# Design review: a nanobody against a DUF503 domain protein

The target is a DUF503 domain-containing protein from the bacterium *Calditerrivibrio nitroreducens*; the chain used here may be only one domain of it. The binder is a nanobody of 120 residues. No binding was measured: every structure, contact and outcome below is computed by a structure prediction model. Residues are numbered sequentially along each chain, not by an antibody numbering scheme.

Target sequence: MLIGSLLLKMNIPAARTLKDKRSVINSLKAKLRNKFNVSVAEVGDKDFWQSAEIAIVVVGDESALIDSQLQEVIKFVENTRDAFIVDIQQEIF

Starting binder sequence: QVQLQESGGGLVQAGGSLRLSCAASGSIYEIQSYGWYRQAPGKQRELVAHSSSVGRTYYADSVKGRFTISRDNAKNTVYLQMNSLKPEDTAVYYCNALIYGADGRNLGYWGQGTQVTVSS

Predicted structure:
Amino acid sequence: MLIGSLLLKMNIPAARTLKDKRSVINSLKAKLRNKFNVSVAEVGDKDFWQSAEIAIVVVGDESALIDSQLQEVIKFVENTRDAFIVDIQQEIF
Amino acid sequence: QVQLQESGGGLVQAGGSLRLSCAASGSIYEIQSYGWYRQAPGKQRELVAHSSSVGRTYYADSVKGRFTISRDNAKNTVYLQMNSLKPEDTAVYYCNALIYGADGRNLGYWGQGTQVTVSS
Repeated sequence: MLIGSLLLKMNIPAARTLKDKRSVINSLKAKLRNKFNVSVAEVGDKDFWQSAEIAIVVVGDESALIDSQLQEVIKFVENTRDAFIVDIQQEIF
Repeated sequence: QVQLQESGGGLVQAGGSLRLSCAASGSIYEIQSYGWYRQAPGKQRELVAHSSSVGRTYYADSVKGRFTISRDNAKNTVYLQMNSLKPEDTAVYYCNALIYGADGRNLGYWGQGTQVTVSS
């Protein structure tokens, strides 16, 4: 059993309130769950209007397949109009 | 290993122009996106401009119409053309890139920063 994880640090430059940020982040989480078989949660910077940390996790039994799935997730997030990836930490264990 | 190196900062009079460059080197398969950030003394770092893998660009409202991000994929380099500079643009400018390395890892990288100082 292998676990693939992404920790994404996101910037949401148009957010002016926590409600604005939560709308953007909740929409992103829903789209990720709809398109991919992933677990996703906001795990950091919850009190900041323009910053969020998002964790994404998949399970599998081959690291090459997990890596391919995580790359598709990253490209999907990079197409998001309202949020920008600032940093990535990817692990497979 | 991947490294980012900024260049092109310096001292310039208000109304002037500078062009920042950021060259990525190392074992690179693909650069997914570039960003330019800046941090002025006593302020938080802010996103100035971003260029995504699908060709979308973003500019902060404070720099729209004055700054242009561009990339040269053959050289693994991103540029920030800064025109009509104002004293308020004074900051350390940082290059950020999301890079898919030849080792199959996808990571975010930061340069060490380059100082831009705009005198009145």

The site on the target combines a strand edge, a helix and a loop. The strand residues Phe84, Ile85, Val86, Asp87 and Ile88 give a largely greasy surface, with Gln90 further along. The helical residues Asp67, Gln71, Ile74, Glu78 and Asn79 are mostly polar or acidic, and Pro13 and Arg81 lie in loops.

In the starting model, the binder's CDR2 covers the target's Asn79, Arg81, Pro13 and Phe84, while CDR3 reaches the strand and the helix. Binder framework residues Tyr37, Leu47 and Trp110 add contacts to Val86 and Phe84. The starting design is the first running best.

## 1. p.Arg56Asn/p.Arg105Thr

Evaluated p.Arg56Asn/p.Arg105Thr. This binder is predicted to bind more strongly than the running best, by a plain margin. Arg56, in CDR2, hydrogen-bonds to the backbone of the target's Asn79 and lies against target Arg81, a residue of the same charge. Asn56 instead hydrogen-bonds to Arg81. Relief from that like-charge contact is a plausible reason for the gain. Residue 105, in CDR3, has no steady target contact before or after, but the two substitutions are not separated, so the credit stays shared. Both carry forward.

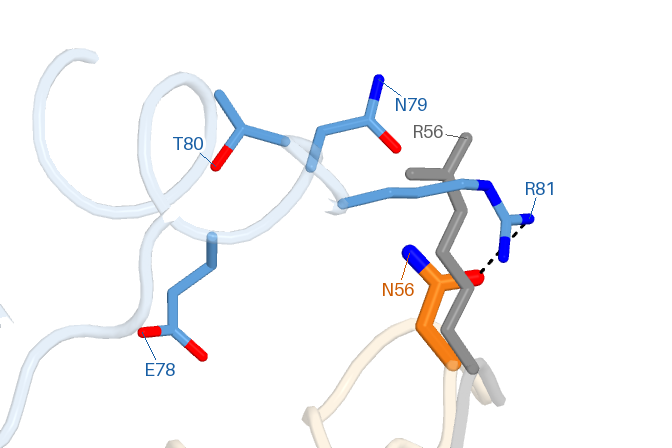
Binder p.Arg56Asn near target Glu78, Asn79, Thr80 and Arg81, with the old side chain in gray, the new one in orange and the target's residues in blue. These views use one predicted model apiece and draw its polar contacts as dashes; the text counts only contacts that most of the models share.

## 2. p.Leu98Tyr

The p.Leu98Tyr variant of this binder is predicted to be a far weaker binder than the running best. Leu98 sits in CDR3 and packs against the target's Ile85, Val86, Asp87 and Ile88. The model does not place Tyr98 with confidence, so no replacement contacts can be read. Tyrosine is bulkier than leucine and carries a polar hydroxyl, which may suit this mostly greasy patch poorly. As the only change, it accounts for the whole predicted loss. The running best keeps Leu98.

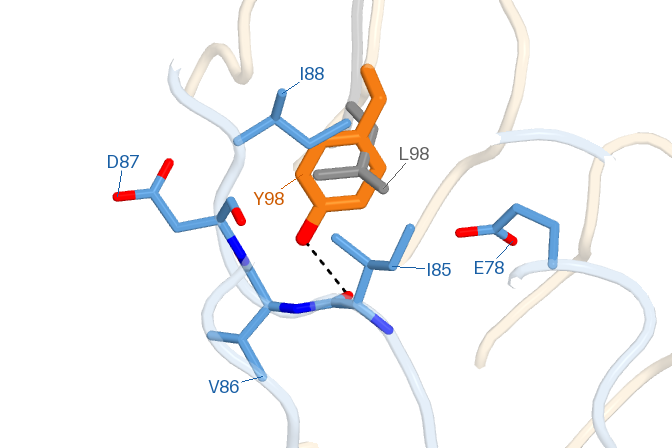
Binder p.Leu98Tyr near target Glu78, Ile85, Val86, Asp87 and Ile88.

## 3. p.Ser33Lys/p.Ser52Asn

Here's what p.Ser33Lys/p.Ser52Asn does to this binder: it lowers predicted affinity by a large margin. Ser33 in CDR1 and Ser52 in CDR2 both sit at the margin of contact with the target's Glu78. Neither new side chain is confidently positioned. A lysine near a glutamate looks attractive on charge alone, so the result is a caution against reading charge in isolation. The contacts do not explain the loss, nor do they show which substitution causes it. Both serines stay.

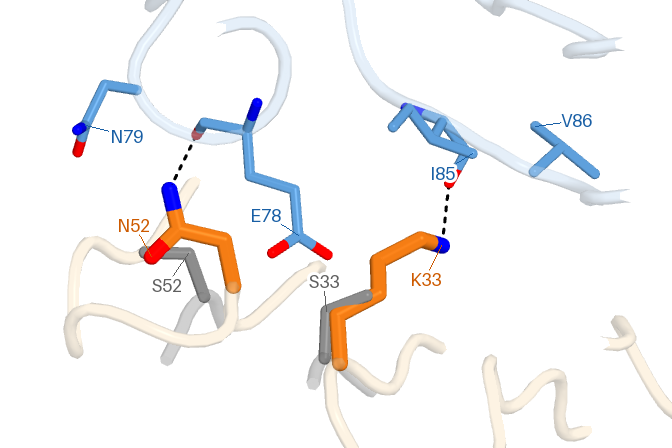
Binder p.Ser33Lys and p.Ser52Asn near target Glu78, Asn79, Ile85 and Val86.

## 4. p.Tyr58Val/p.Asn96Gly/p.Leu107His

Evaluated p.Tyr58Val/p.Asn96Gly/p.Leu107His. This binder is predicted to bind more weakly than the running best. Tyr58, in CDR2, packs on the target's Pro13 and Phe84; Val58 keeps only Pro13. In CDR3, Asn96 gives up its side-chain hydrogen bond to the backbone of target Val86, since glycine has no side chain to make it. Residue 107 stays at the fringe of Asp87 and Ile88 either way. Binder Ser53 gains packing on Glu78, but not enough to offset the rest. The smaller valine and the lost hydrogen bond both fit the decline, and their shares cannot be separated. None of the three is kept.

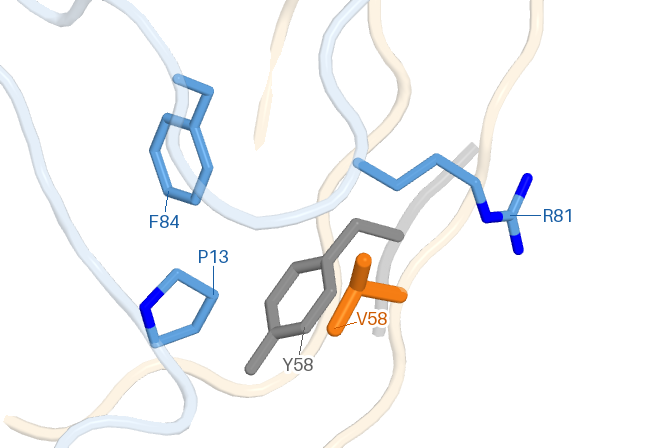
Binder p.Tyr58Val near target Pro13, Arg81 and Phe84.

## 5. p.Tyr58Leu/p.Leu107Phe

The p.Tyr58Leu/p.Leu107Phe variant of this binder is predicted to be a weaker binder than the running best. Tyr58 again starts out packed on the target's Pro13 and Phe84, and Leu107 makes only slight contact with Asp87 and Ile88. The model gives no reliable position for either new side chain. Leucine keeps the greasy character at position 58 but loses the aromatic ring, which may matter beside proline and phenylalanine. The pairing leaves blame undivided, and the running best is unchanged.

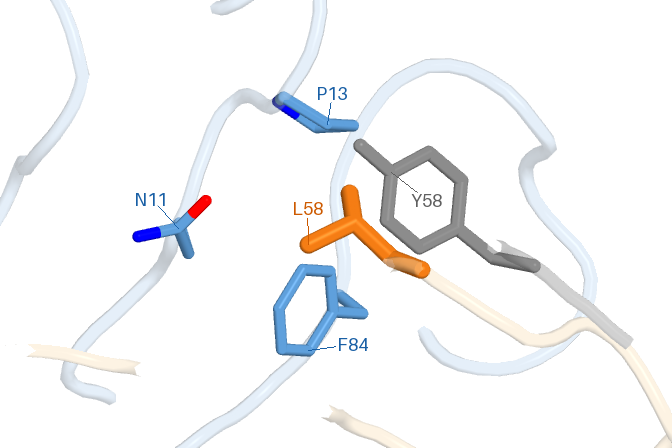
Binder p.Tyr58Leu near target Asn11, Pro13 and Phe84.

## 6. p.Leu98His/p.Tyr100Arg/p.Asn106Ser

Here's what p.Leu98His/p.Tyr100Arg/p.Asn106Ser does to this binder: it lowers predicted affinity. All three residues are in CDR3. Leu98 packs on the target's Ile85 to Ile88 stretch, Tyr100 hydrogen-bonds to Asp67 and packs on Gln71, and Asn106 hydrogen-bonds to Gln71 and Gln90 while packing on Ile88 and Gln90. None of the replacements is placed confidently. Polar histidine is a doubtful match for the greasy strand, which may be part of the cause, but three simultaneous changes prevent any firmer assignment. All three are dropped.

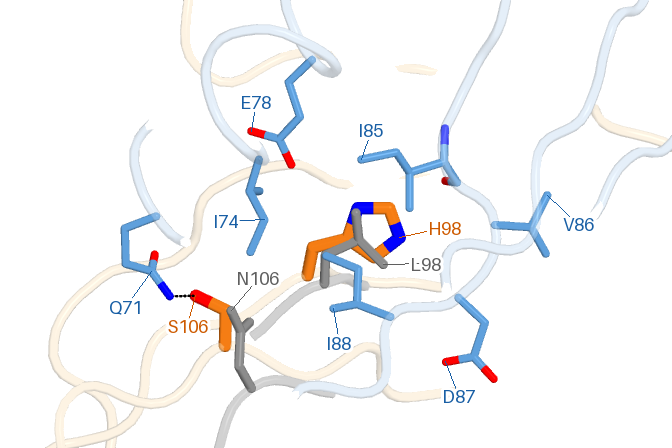
Binder p.Leu98His and p.Asn106Ser near target Gln71, Ile74, Glu78, Ile85, Val86, Asp87 and Ile88.

## 7. p.Tyr58Asn/p.Leu98Tyr

Evaluated p.Tyr58Asn/p.Leu98Tyr. This binder is predicted to bind far more weakly than the running best. The pair alters both the CDR2 contact with target Pro13 and Phe84 and the CDR3 contact with target Ile85, Val86, Asp87 and Ile88. Neither new residue has a dependable modelled position. Tyr98 alone already brings a large predicted loss in round 2, so it probably accounts for much of this one; what Asn58 adds is unclear. The running best retains Tyr58 and Leu98.

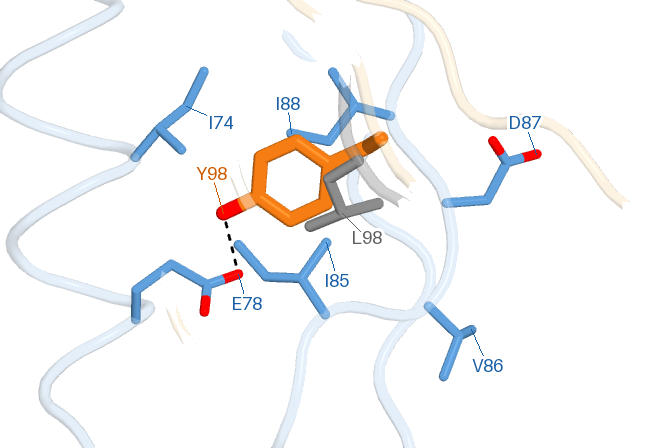
Binder p.Leu98Tyr near target Ile74, Glu78, Ile85, Val86, Asp87 and Ile88.

## 8. p.Gly108Val

The p.Gly108Val variant of this binder is predicted to be a far stronger binder than the running best. Gly108, in CDR3, offers the target only a backbone hydrogen bond to Asp87. Val108 packs its side chain on Val86 and Asp87, and added greasy surface beside Val86 is the likely source of the gain. Elsewhere, binder Gln32 now packs on target Lys75 and Glu78, and Ser52 hydrogen-bonds to Asn79. In exchange, Asn96 loses its bond to the Val86 backbone and Leu98 its packing on Ile85. This single substitution earns the result and carries forward.

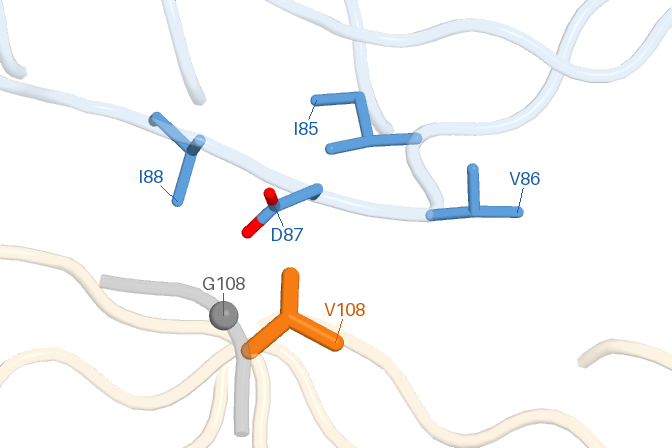
Binder p.Gly108Val near target Ile85, Val86, Asp87 and Ile88.

## 9. p.Tyr58Asn/p.Asn106Phe

Here's what p.Tyr58Asn/p.Asn106Phe does to this binder: it lowers predicted affinity. Asn58 still packs on the target's Phe84 but no longer on Pro13. Asn106 holds Gln71 and Gln90 through its side chain, Gln90 through its backbone as well, and packs on Ile74. Phe106 trades those hydrogen bonds for packing on Gln71, Ile74 and Lys75. Binder Ser33 and His50 gain hydrogen bonds to Glu78, while Glu30 loses a salt bridge with Lys75 and Ser52 loses its contacts with Asn79. Phenylalanine's side chain cannot hydrogen-bond to the glutamines, a likely contributor, though the pair is not separated. Neither substitution is kept.

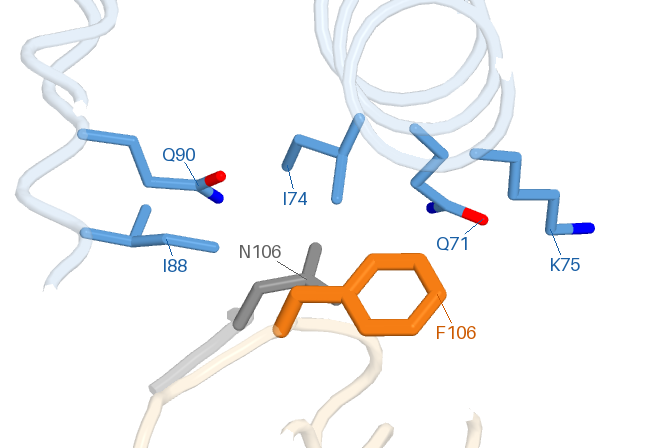
Binder p.Asn106Phe near target Gln71, Ile74, Lys75, Ile88 and Gln90.

## 10. p.Glu30Arg/p.Tyr100Met/p.Gly101Leu

Evaluated p.Glu30Arg/p.Tyr100Met/p.Gly101Leu. This binder is predicted to bind more strongly than the running best, by a plain margin. The direct contacts do not show why. In CDR1, Glu30 gives up a salt bridge with target Lys75, and Arg30 has no steady contact. In CDR3, Met100 touches Gln71 less than Tyr100 does, and residue 101 has no steady contact before or after. Gln32 also loses packing on Lys75, and Leu98 on Ile88. The visible gain is at binder Gly104, whose backbone now hydrogen-bonds to target Gln71 and Gln90; this may compensate. All three substitutions carry forward as a group, with no individual credit.

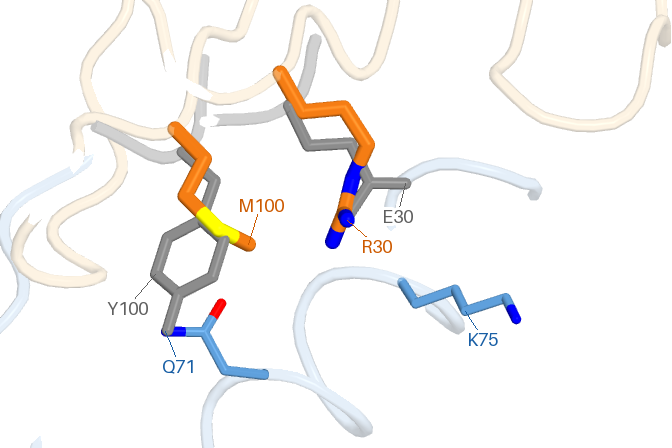
Binder p.Glu30Arg and p.Tyr100Met near target Gln71 and Lys75.

## 11. p.Tyr58Asn/p.Asn106Phe

The p.Tyr58Asn/p.Asn106Phe variant of this binder is predicted to be a far weaker binder than the running best. This is the pair from round 9, now on the updated background. Again Asn58 loses the target's Pro13 while keeping Phe84, and Phe106 swaps its hydrogen bonds to Gln71 and Gln90 for packing on Gln71, Ile74 and Lys75. Leu98 gains packing on Ile74. Against that, Ser52 and Ser53 each lose a contact with Asn79, and Gly104 loses its backbone bond to Gln90. Lost polar pairing is again a reasonable partial explanation. The running best stands.

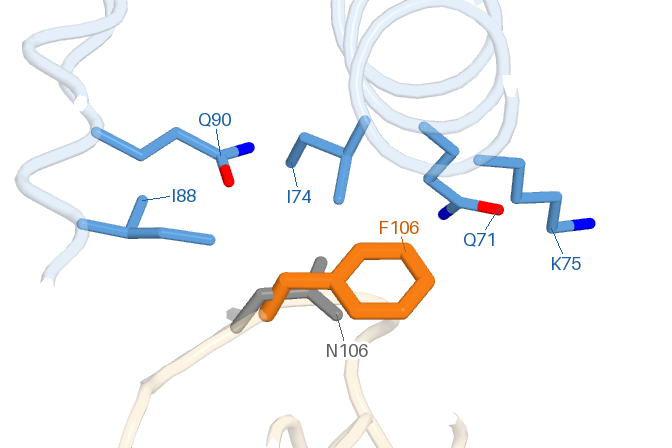
Binder p.Asn106Phe, on the updated background, near target Gln71, Ile74, Lys75, Ile88 and Gln90.

## 12. p.Asn106Phe/p.Leu107Glu

Here's what p.Asn106Phe/p.Leu107Glu does to this binder: it lowers predicted affinity. Phe106 shows the same exchange as before, packing on the target's Gln71, Ile74 and Lys75 without the hydrogen bonds to Gln71 and Gln90. Leu107 only grazes Ile88, and Glu107 has no steady contact. Leu98 and Val108 both gain packing on Ile88, yet Ser52 lets go of Asn79 and Gly104 loses Gln90. More greasy contact apparently does not repay the lost polar contacts, although the share due to Glu107 is unknown. Both substitutions are set aside.

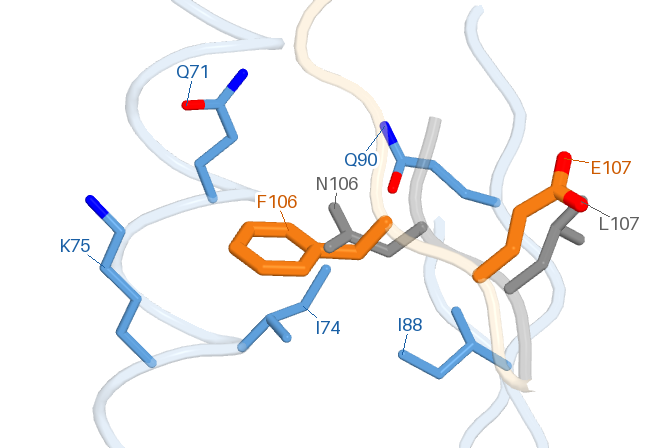
Binder p.Asn106Phe and p.Leu107Glu near target Gln71, Ile74, Lys75, Ile88 and Gln90.

## 13. p.Gln32Lys

Evaluated p.Gln32Lys. This binder is predicted to bind about as strongly as the running best. Gln32, in CDR1, packs on the target's Glu78; Lys32 instead hydrogen-bonds to Gln71. Both side chains are long and polar, so one modest contact with the helix may simply replace another. The running best keeps Gln32.

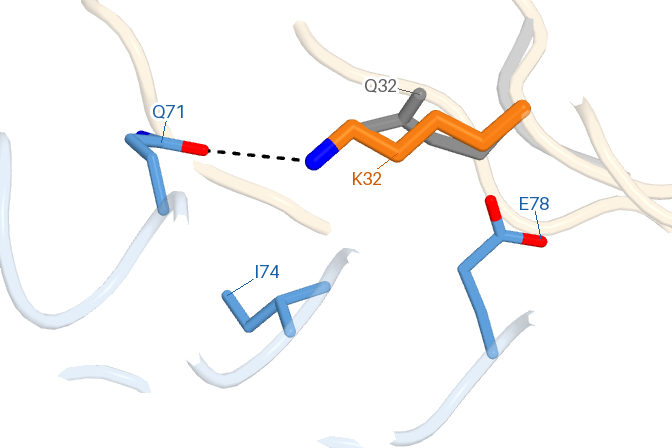
Binder p.Gln32Lys near target Gln71, Ile74 and Glu78.

## 14. p.His50Thr/p.Val54Ile/p.Tyr58His

The p.His50Thr/p.Val54Ile/p.Tyr58His variant of this binder is predicted to be a far weaker binder than the running best. All three residues are in CDR2. Thr50 still packs on the target's Phe84, as His50 does. Val54 packs on Asn79 and hydrogen-bonds to it through its backbone, whereas Ile54 has no steady contact. His58 keeps Pro13 but loses Phe84. Histidine's smaller ring may cover less of the target than tyrosine's, but the loss at position 54 could matter as much. None of the three is adopted.

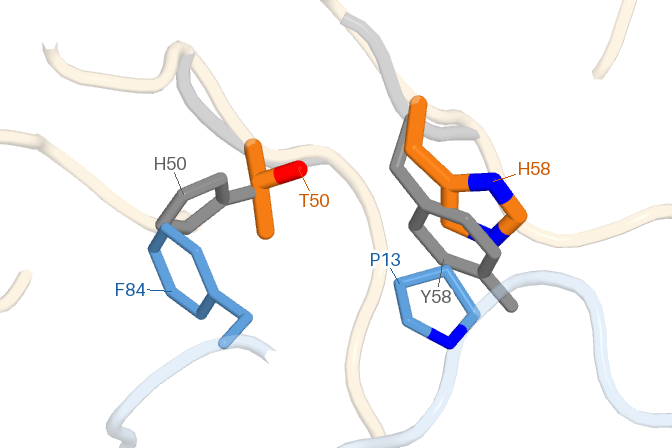
Binder p.His50Thr and p.Tyr58His near target Pro13 and Phe84, with the old binder laid onto the new pose.

## 15. p.Ala102Glu/p.Leu107Glu

Here's what p.Ala102Glu/p.Leu107Glu does to this binder: it lowers predicted affinity by a large margin. Both positions are in CDR3. Residue 102 has no steady target contact before or after, and Glu107 loses the slight touch that Leu107 has on the target's Ile88. Tyr58 gains a hydrogen bond to the backbone of Arg81, but Gln32 loses Glu78, Leu47 loses Pro13, and Ser52 loses its hydrogen bond to Asn79. The two added negative charges may disturb the loop or its approach to the target; the direct contacts do not settle it. The running best is unchanged.

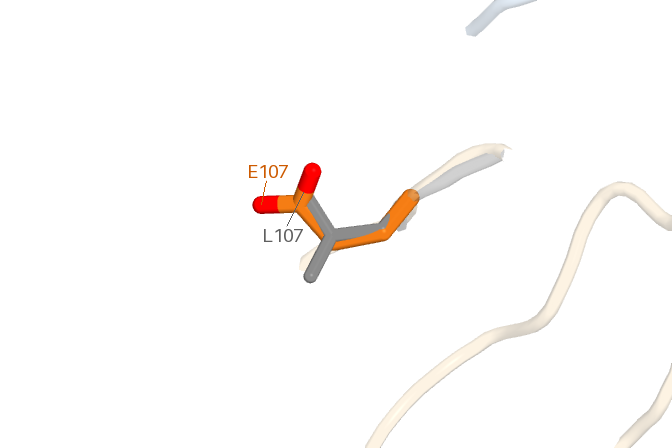
Binder p.Leu107Glu, with the old binder laid onto the new pose and no target residue close enough to be drawn.

## 16. p.His50Phe/p.Ser52Leu/p.Gly104Gln

Evaluated p.His50Phe/p.Ser52Leu/p.Gly104Gln. This binder is predicted to bind far more weakly than the running best. His50 packs on the target's Phe84, Ser52 hydrogen-bonds to and packs on Asn79, and Gly104 uses its backbone to hydrogen-bond to Gln71 and Gln90. The model is unsure where all three new side chains go. Leucine cannot replace serine's side-chain hydrogen bond, one likely cost among several that cannot be told apart. His50, Ser52 and Gly104 remain.

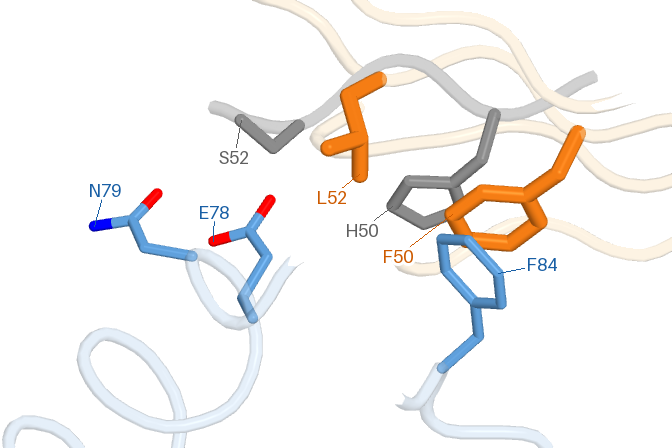
Binder p.His50Phe and p.Ser52Leu near target Glu78, Asn79 and Phe84.

## 17. p.Val108Trp

The p.Val108Trp variant of this binder is predicted to be a far weaker binder than the running best. Val108 packs on the target's Val86 and Asp87, while Trp108 has no reliable modelled position. Tryptophan is also greasy but much larger, so the space here is probably too small for it. With only one substitution made, the predicted loss belongs to it. Val108 stays.

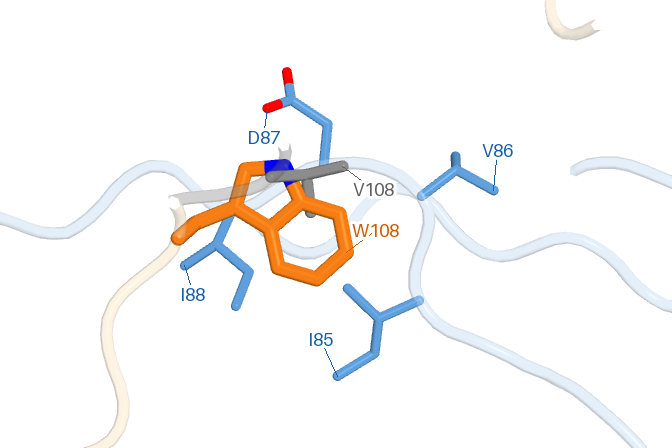
Binder p.Val108Trp near target Ile85, Val86, Asp87 and Ile88.

## 18. p.Tyr58Asn

Here's what p.Tyr58Asn does to this binder: it lowers predicted affinity by a large margin. Asn58 still packs on the target's Pro13 and Phe84, so the list of partners understates the change. Asparagine is smaller and has no aromatic ring, and probably covers these residues less well. Binder Asp61 gains a salt bridge with target Arg16, Leu98 gains Ile85 and Asn106 gains Ile88. Even so, Leu47 loses Pro13, and Ser52 loses both its hydrogen bond to and its packing on Asn79. This round isolates position 58, and Tyr58 is retained.

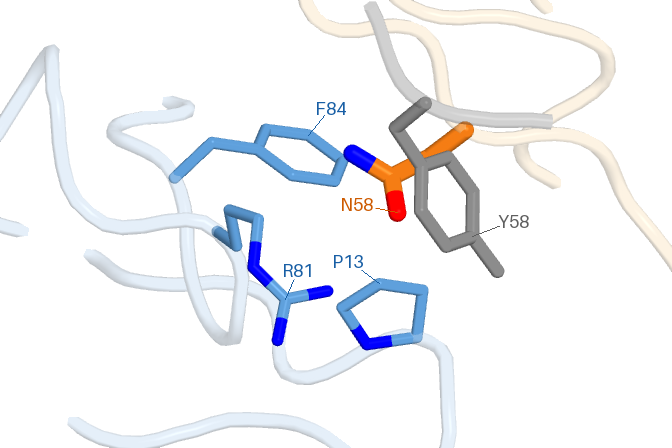
Binder p.Tyr58Asn near target Pro13, Arg81 and Phe84.

## 19. p.Gln32Lys/p.Asn106Phe

Evaluated p.Gln32Lys/p.Asn106Phe. This binder is predicted to bind far more weakly than the running best. Lys32 packs on the target's Glu78, much as Gln32 does. Phe106 keeps backbone hydrogen bonds to Gln71 and Gln90 and packs on Gln71, Ile74 and Lys75, but its side chain can no longer hydrogen-bond to the glutamines. Val108 gains Ile88, while Ser52 loses Asn79 and Ser53 loses a backbone bond to Glu78. Because Lys32 alone is nearly neutral in round 13, Phe106 is the likelier cause, though it is never tested alone. Neither substitution is kept.

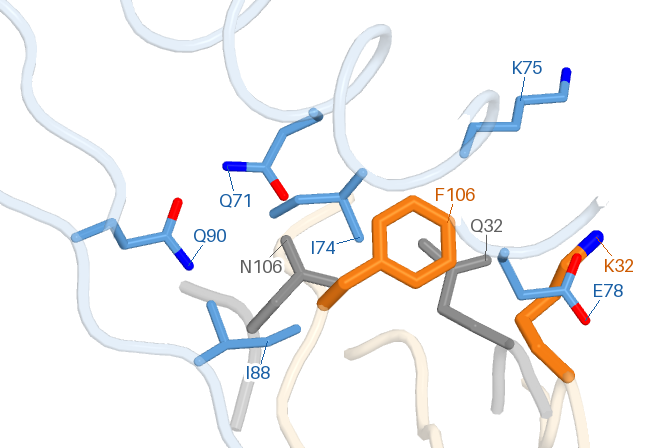
Binder p.Gln32Lys and p.Asn106Phe near target Gln71, Ile74, Lys75, Glu78, Ile88 and Gln90.

## The overall best

The best design is the one reached in round 10. It carries p.Glu30Arg, p.Arg56Asn, p.Tyr100Met, p.Gly101Leu, p.Arg105Thr and p.Gly108Val, and is predicted to bind far more strongly than the starting design. The model is confident in its interface.

Final binder sequence: QVQLQESGGGLVQAGGSLRLSCAASGSIYRIQSYGWYRQAPGKQRELVAHSSSVGNTYYADSVKGRFTISRDNAKNTVYLQMNSLKPEDTAVYYCNALIMLADGTNLVYWGQGTQVTVSS

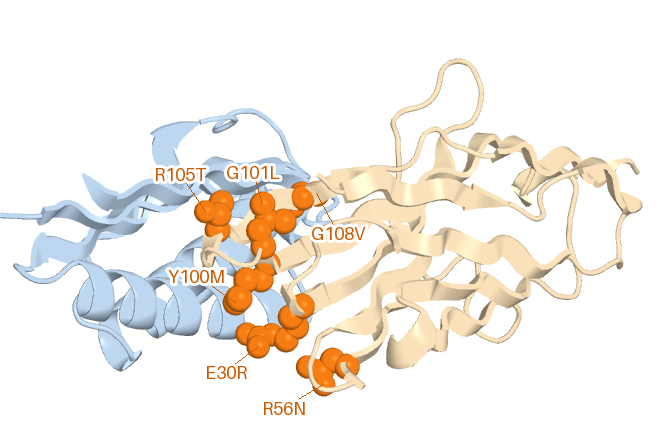
The whole final complex, with the target in pale blue, the binder in pale orange and the side chains that differ from the start as orange spheres.

## What this target wants from a binder

The predictions favor a compact greasy contact on the target's strand, flanked by polar contacts to its helix. At binder position 108, beside Val86 and Asp87, they favor valine: glycine offers no side chain and tryptophan is probably too large. Both comparisons are single substitutions, so this is the clearest lesson. Leucine is favored at position 98 along the same strand. Tyrosine there is costly by itself, and histidine appears only in a losing combination.

Position 58 favors tyrosine against Pro13 and Phe84. Asparagine alone is predicted to be much worse; valine, leucine and histidine also lose, but always alongside other changes. Position 106 favors asparagine, which can hydrogen-bond to Gln71 and Gln90. Phenylalanine loses in all four pairings and serine in one triple, so the case is consistent without being isolated.

Around Asn79 and Glu78, the modelled interface relies on small CDR2 residues, Ser52, Ser53 and Val54, with His50 packing nearby on Phe84. Changes at 50, 52 and 54 coincide with large losses, but only in combinations. Asparagine at 56 is a sensible choice near Arg81, where arginine brings a like charge, though its benefit is shared with Thr105. Position 32 tolerates glutamine or lysine.

The predictions advise against oversized side chains at 108, polar or bulkier replacements at 98, and the loss of the aromatic ring at 58. Histidine, phenylalanine and glutamate at 107 never accompany a gain, but none is tested alone. Arg30, Met100 and Leu101 are best kept as a set until each is tested separately, because their contacts do not explain their joint benefit.